Client: The target is a glycosyltransferase from Lactobacillaceae.

Target sequence: MCVVLVTYNRLPCLKKVLQGIKAQNHQVAQIFIFDNDSSDGTNEYLKENGFQIITNSSELANVSNDQFGICFRSSENLGGAGGFANAIKMAKELESDYLWIMDDDVYPEPDCLEILLDKMEKKHVQAVIPSRNDENYQDLVCLNIDFADFRKFWTWWRKQPAKYPLDKDQYFVSDMPFEGPLLQTELVRKIGEPDQGFFLEYDDSDYAQRILKHSKIVYATNAILHRQLAKKTATNATKKKEPYSWRMYYTLRNNIIFDRRYGKNWAVRKVSPRLLLLQTLATSIRDGHLKQNAPLIFKAYSDGIHERMGKRVDPDY

Starting binder: MSIIESRIKFIIKEVANDEDGDEKSKKAIISGLKYLIKKGVDDFDYPEILDKYFKENPEYDEFLK

A model of the two together, with the target as the first chain:
């Protein structure tokens, strides 16, 4: 089995996730890292710790099957979606039967992988995801996504979550993050890599819908994957709402694309995007940000309904 | 007429003229959009408002399936 990791300028997090991978009760045979053009010493660290660094995907054919660590160093940051899409595109050509996909800011418990493998075998599925539950974070365990109701024009309104407390050791789910899914490599070869055109958000949820055409997805309640950078929510009742950021362009555009791809009826595919546009304009008027938000909203709507994907708004980190 | 009411009226015309929608779906959607105008148009919980409307007009239930 092969771990597929994406990393960018988070070397301390990368060190910790690598420690968790090496400490698994079920031995990991290989780690494939996609380095999204880090400048924090990640390349030097990986080289010093036995990783073979490649910069061209054609070099992958010359890497020994016995090589534990492989790092592809990208010449540019391709974003989250670009990183996972390219990492999975390369790693699916390796000889491992399973791909365990994660970002650099997670940390698996020692029994995480063995539980995922056991669920995959016992439930006869090609995709299993861990639990990210801890004292500071509660997973949305997405049992279903309602693609029939046009009134639910935000993707999170379509999600039908399991009720807490969770009382089963597994759930069949209709969504997954790229935080620890275990996939059969043959499935990944069959459906291909994630759509990097999303750029930010939805690449994982879109991929989950493509998986569901071939296999159920199992949420393994007792397979624990911690988030290293979990933030506690702070509420300030006097704080004014901010104008939309560049991230909201992708949230809105990709929400529309998701509805158009997977909507069960004409109303979800064609009417829901218009309701999303309407509500975002109305909210912008209420909050006093219409002048600032409107160009972003209309661009996201236009690009969404025409499926104009990729990086179309520059990030403002 | 507010910007939001004007936008809803434009959406009603687009729905009415859409080539792919069936007439039952169009009628149901247009009636719901007209109800939004009736309730006022500045900022609403549109899913809750539309859910209440369609519960009171159950002949449109097949549209939601």

Consultant: All structures and outcomes here come from computational predictions, with nothing measured in a lab.

Client: What happens if the first candidate changes binder isoleucine 8 to glutamate?

Consultant: That is predicted to destabilize the complex severely. Ile8, in helix 1, rests against the target's Leu278, and with glutamate the binder cannot be placed reliably. A charge is probably costly beside that nonpolar side chain. The starting design remains the template, the best so far and the basis for the next substitution.

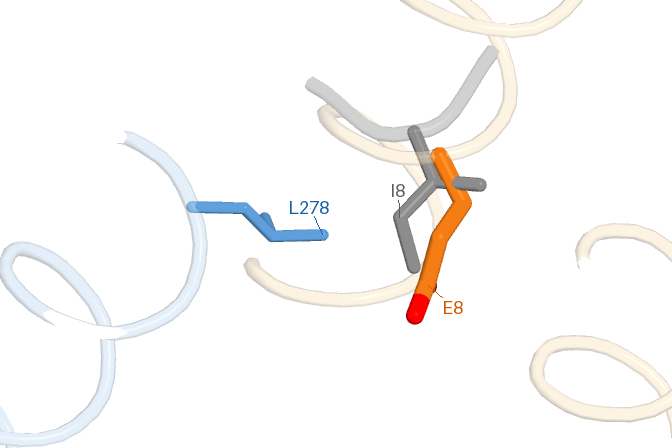
Isoleucine 8 to glutamate near target Leu278, with the old side chain gray, the new one orange and target residues blue. Here and below, any dashes link polar atoms that lie close in one sampled model; the text counts only contacts that most of the models share.

Client: And arginine 7 to glutamate?

Consultant: The prediction is a less stable complex. Arg7 lies along the target's Leu278, whereas glutamate only grazes it and nearby Leu277, Leu281 and Phe298. Arginine's longer hydrocarbon stem may cover this greasy patch better.

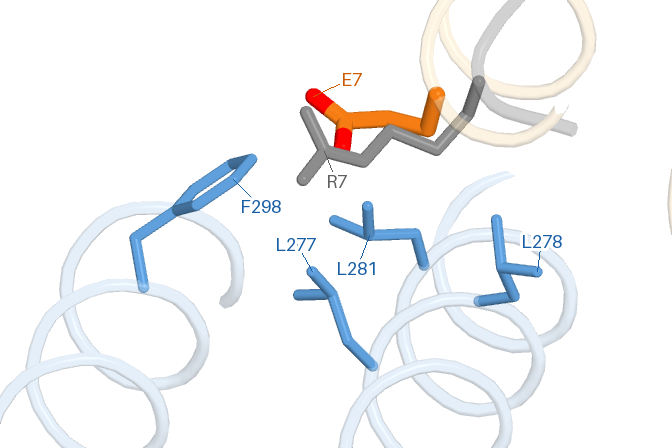
Arginine 7 to glutamate, with target Leu277, Leu278, Leu281 and Phe298.

Client: What about phenylalanine 44 to tyrosine, in a binder loop?

Consultant: Predicted stability is about the same, so the template stays. Phe44 just brushes the target's Gln279. Tyrosine meets target Ala282 and Arg286, but the added contact brings no evident benefit.

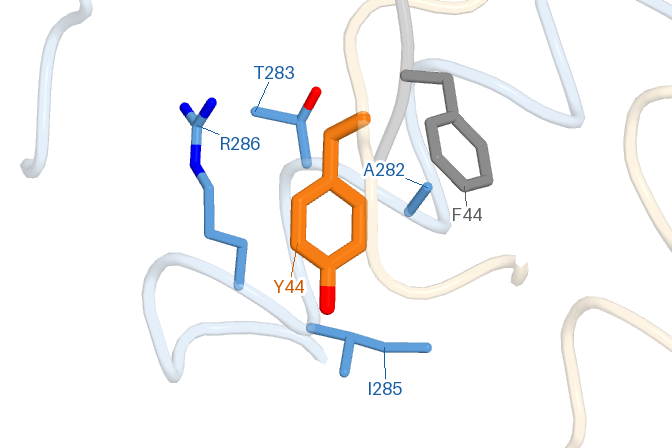
Phenylalanine 44 to tyrosine, with target Ala282 and Arg286.

Client: And phenylalanine 44 to tryptophan?

Consultant: This candidate is predicted to destabilize the complex. Tryptophan leans on target Arg286, and binder Tyr46 gains a hydrogen bond to the backbone of target Leu275, but binder Ile4 loses target Leu281. The bulkier ring may shift how the binder sits.

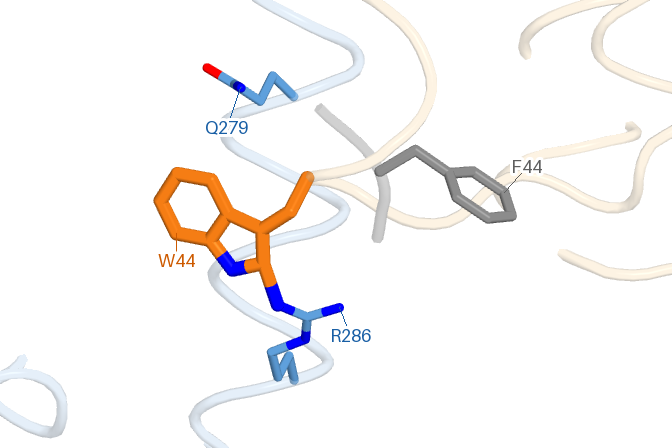
Phenylalanine 44 to tryptophan, with target Gln279 and Arg286.

Client: In helix 2, how does serine 25 to glycine fare?

Consultant: Destabilization is predicted. Ser25 touches the target's Trp266, while glycine, lacking a side chain, keeps no consistent contact. Its flexibility may also loosen the helix.

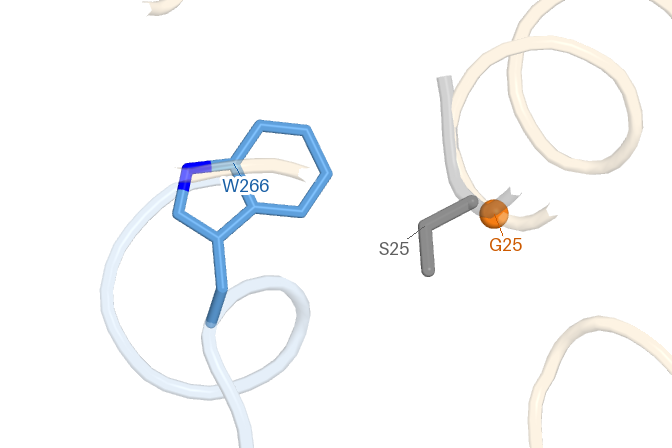
Serine 25 to glycine beside target Trp266.

Client: Back in helix 1, what of isoleucine 4 to tyrosine?

Consultant: It is predicted to destabilize the complex greatly. Ile4 nestles among the target's Leu278, Leu281, Ala282 and Ile285, and with tyrosine no dependable bound arrangement emerges. The rigid ring is plausibly too large for that space.

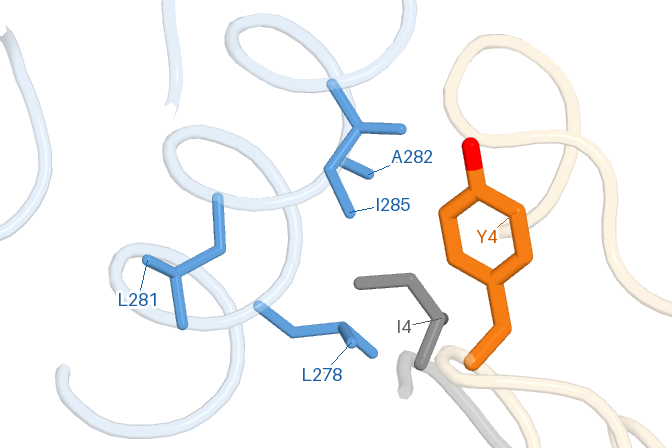
Isoleucine 4 to tyrosine, with target Leu278, Leu281, Ala282 and Ile285.

Client: What does glutamate 14 to glutamine do?

Consultant: The modelled complex is destabilized. Glu14, in helix 1, forms a salt bridge with the target's Arg274. Glutamine still touches and hydrogen-bonds to it, which suggests the missing charge matters. Binder Val15 and Phe54 also lose contact with target Trp266 and Phe150, respectively.

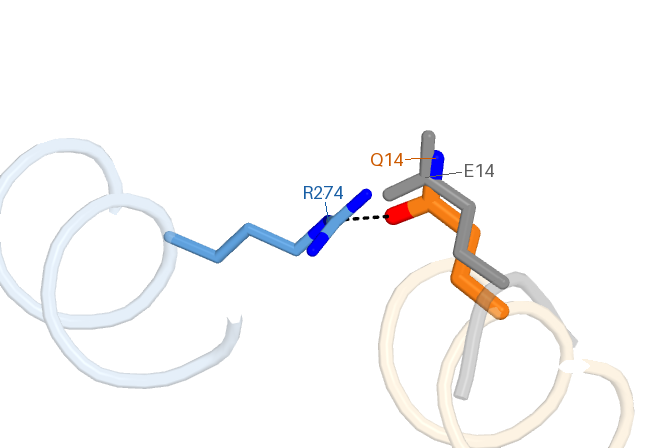
Glutamate 14 to glutamine beside target Arg274.

Client: And aspartate 18 to methionine, in the loop after helix 1?

Consultant: This substitution is predicted to stabilize the complex, and Met18 enters the template. Aspartate touches and hydrogen-bonds to the target's Trp266 and pairs with its Lys270. Methionine gives up the polar bonds and lies across Trp266, Lys270 and Arg274, probably suiting the ring and the hydrocarbon stems of the charged residues. Binder Ile11 and Asp20 also gain contacts, while Ile4 and Phe54 lose some.

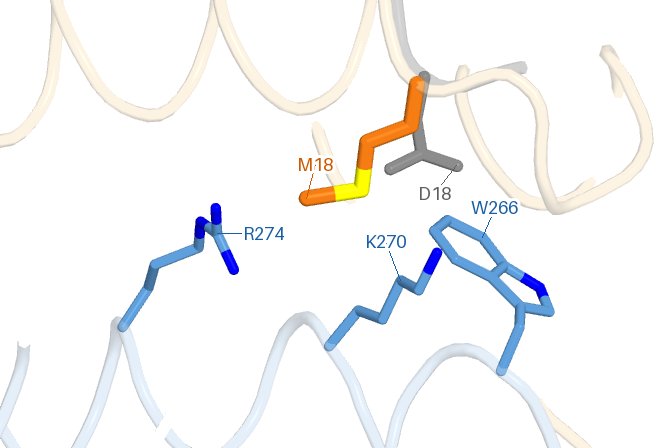
Aspartate 18 to methionine, with target Trp266, Lys270 and Arg274.

Client: How about phenylalanine 54 to leucine, in helix 3?

Consultant: Against the new template, it is predicted to destabilize the complex. Both side chains meet the target's Arg151. Binder Asp61 loses a salt bridge to that arginine, but the contacts offer no firm explanation.

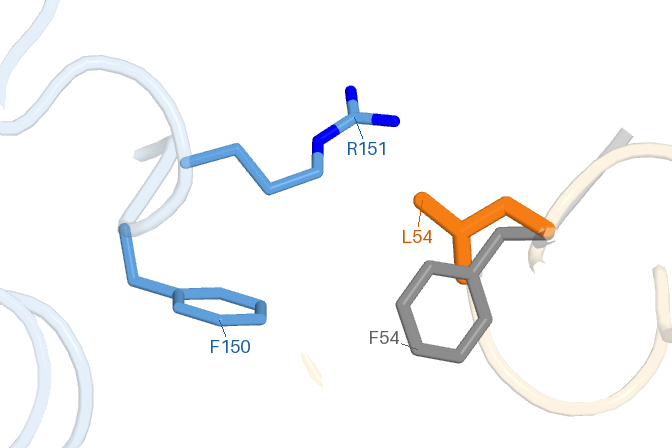
Phenylalanine 54 to leucine, with target Phe150 and Arg151.

Client: What comes of isoleucine 8 to threonine?

Consultant: A more stable complex is predicted, so Thr8 joins Met18 in the template. Threonine keeps the contact with target Leu278, and being small and uncharged, it may fit where glutamate does not. Binder Phe54 regains target Phe150, while Asp61 loses its bridge to target Arg151. The source of the gain is unclear.

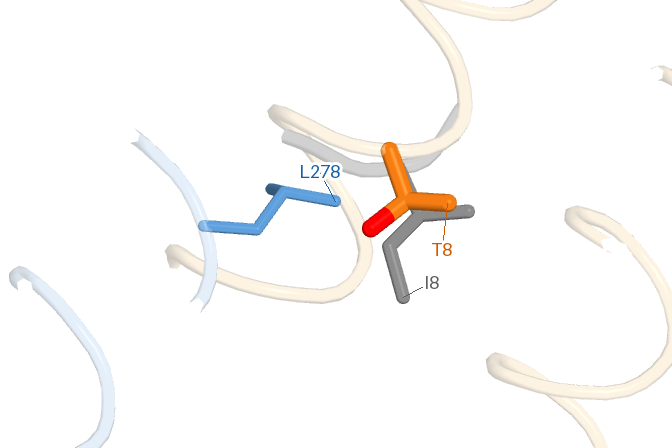
Isoleucine 8 to threonine beside target Leu278.

Client: And tyrosine 46 to leucine, in helix 3?

Consultant: Predicted stability hardly moves, and the template keeps tyrosine. Leucine reaches the same target residues, Phe153, Leu278 and Gln279, and adds a hydrogen bond from its backbone to Gln279. An aromatic ring seems unnecessary here.

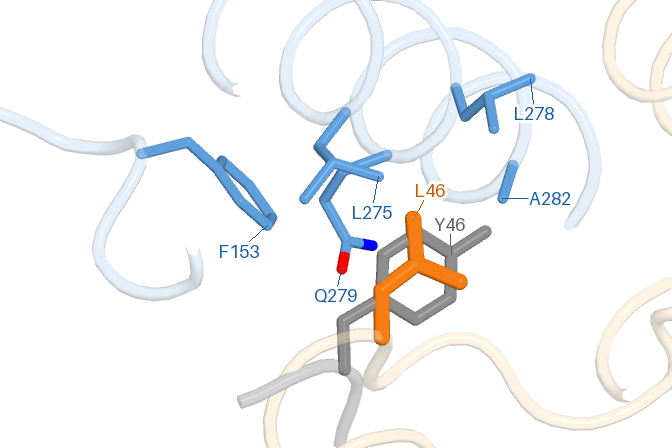
Tyrosine 46 to leucine, with target Phe153, Leu278 and Gln279.

Client: What about isoleucine 4 to leucine?

Consultant: It is predicted to be roughly neutral, so Ile4 stays. Either residue sits against the target's Leu281, Ala282 and Ile285, as their similar size and chemistry would suggest. Binder Phe54 loses target Phe150 and Arg151 without apparent cost.

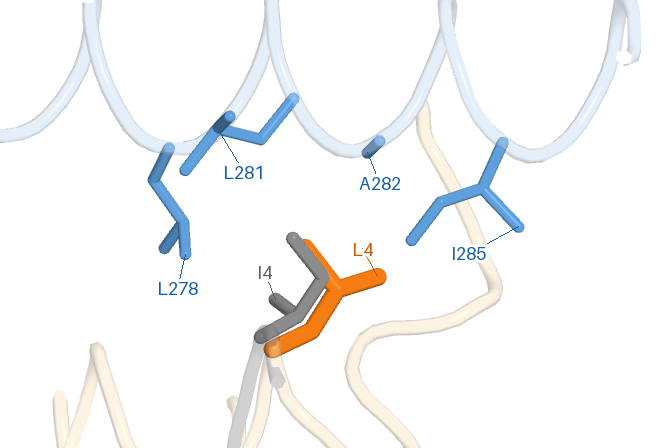
Isoleucine 4 to leucine, with target Leu281, Ala282 and Ile285.

Client: Suppose a candidate returns methionine 18 to aspartate?

Consultant: That is predicted to destabilize the complex sharply. Aspartate recovers its hydrogen bond to target Trp266 and salt bridge to Lys270, but does not reach Arg274. Trp266 also loses its contact with binder Asp20 and its hydrogen bond with binder Ser25. Broad coverage seems to count for more than aspartate's polar bonds.

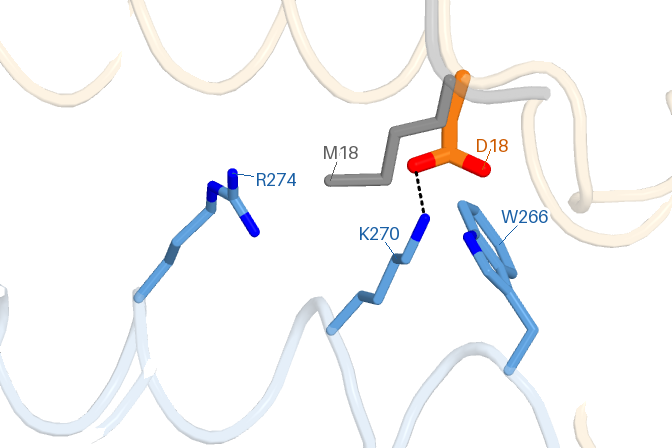
Methionine 18 to aspartate, with target Trp266, Lys270 and Arg274.

Client: In the same loop, how does glycine 21 to glutamine do?

Consultant: The complex is predicted to lose stability. Glycine only skims the target's Trp266 and glutamine settles against it, but binder Asp20 loses both Trp266 and its salt bridge with target Lys270. Binder Phe54 also leaves target Arg151. Glycine may permit a loop shape that positions Asp20.

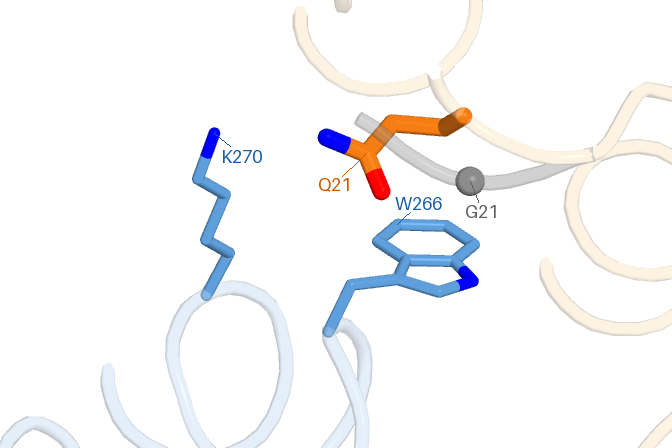
Glycine 21 to glutamine, with target Trp266 and Lys270.

Client: And glutamate 14 to lysine?

Consultant: Lysine is predicted to destabilize the complex. The salt bridge with target Arg274 gives way to neighbouring positive charges, which probably repel. Binder Arg7 also slips off target Leu278 and Phe298.

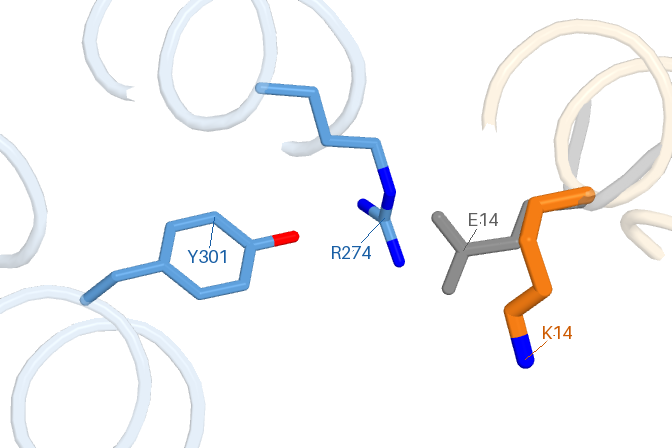
Glutamate 14 to lysine, with target Arg274 and Tyr301.

Client: What does glutamate 14 to glutamine do on the present template?

Consultant: Again, destabilization is predicted. A hydrogen bond replaces the salt bridge to target Arg274, and binder Phe54 loses target Phe150. Together with the lysine result, this points to a preference for negative charge here.

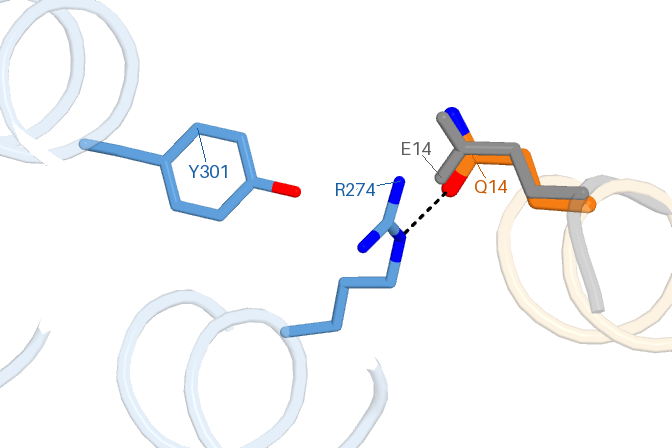
Glutamate 14 to glutamine, with target Arg274 and Tyr301.

Client: And methionine 18 to glutamate?

Consultant: This is predicted to destabilize the complex, though less than aspartate does. Glutamate touches target Trp266 and Lys270 and forms a salt bridge with the lysine, but misses Arg274. Binder Asp20's contact and Ser25's hydrogen bond with Trp266 disappear again. Glutamate's greater length than aspartate may preserve part of methionine's coverage.

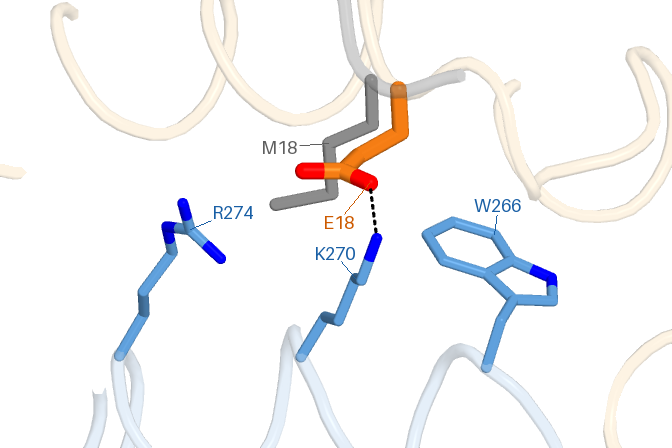
Methionine 18 to glutamate, with target Trp266, Lys270 and Arg274.

Client: Which design comes out best overall?

Consultant: The one combining aspartate 18 to methionine with isoleucine 8 to threonine. Its complex is predicted to be far more stable than the starting one, with a confidently modelled interface.

Final binder: MSIIESRTKFIIKEVANMEDGDEKSKKAIISGLKYLIKKGVDDFDYPEILDKYFKENPEYDEFLK

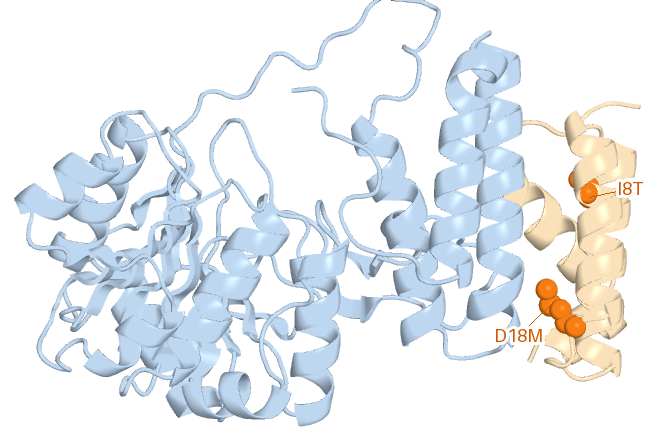
The final complex, with the target pale blue, the binder pale orange and the substituted Thr8 and Met18 side chains as orange spheres.

Client: What does this target want from a binder?

Consultant: The predictions favor covering the target's nonpolar stretch from Leu277 to Ile285 with isoleucine or leucine at binder position 4, a long arginine at 7 and a small, uncharged threonine at 8. Position 14 does best with a negative charge facing target Arg274. Around target Trp266, they favor a flexible, nonpolar methionine at 18, glycine at 21 and serine at 25. Position 44 accepts phenylalanine or tyrosine, 46 accepts tyrosine or leucine, and 54 prefers phenylalanine to leucine.

Binder Ile11, Ile29 and Pro47 add nonpolar contacts, and Asp20, Asp43 and Asp51 pair with target Lys270, Arg286 and Arg151, though no substitution tests them.

The predictions argue against oversized rings (tyrosine at 4, tryptophan at 44), acidic residues at 7, 8 or 18, and removing or reversing the charge at 14.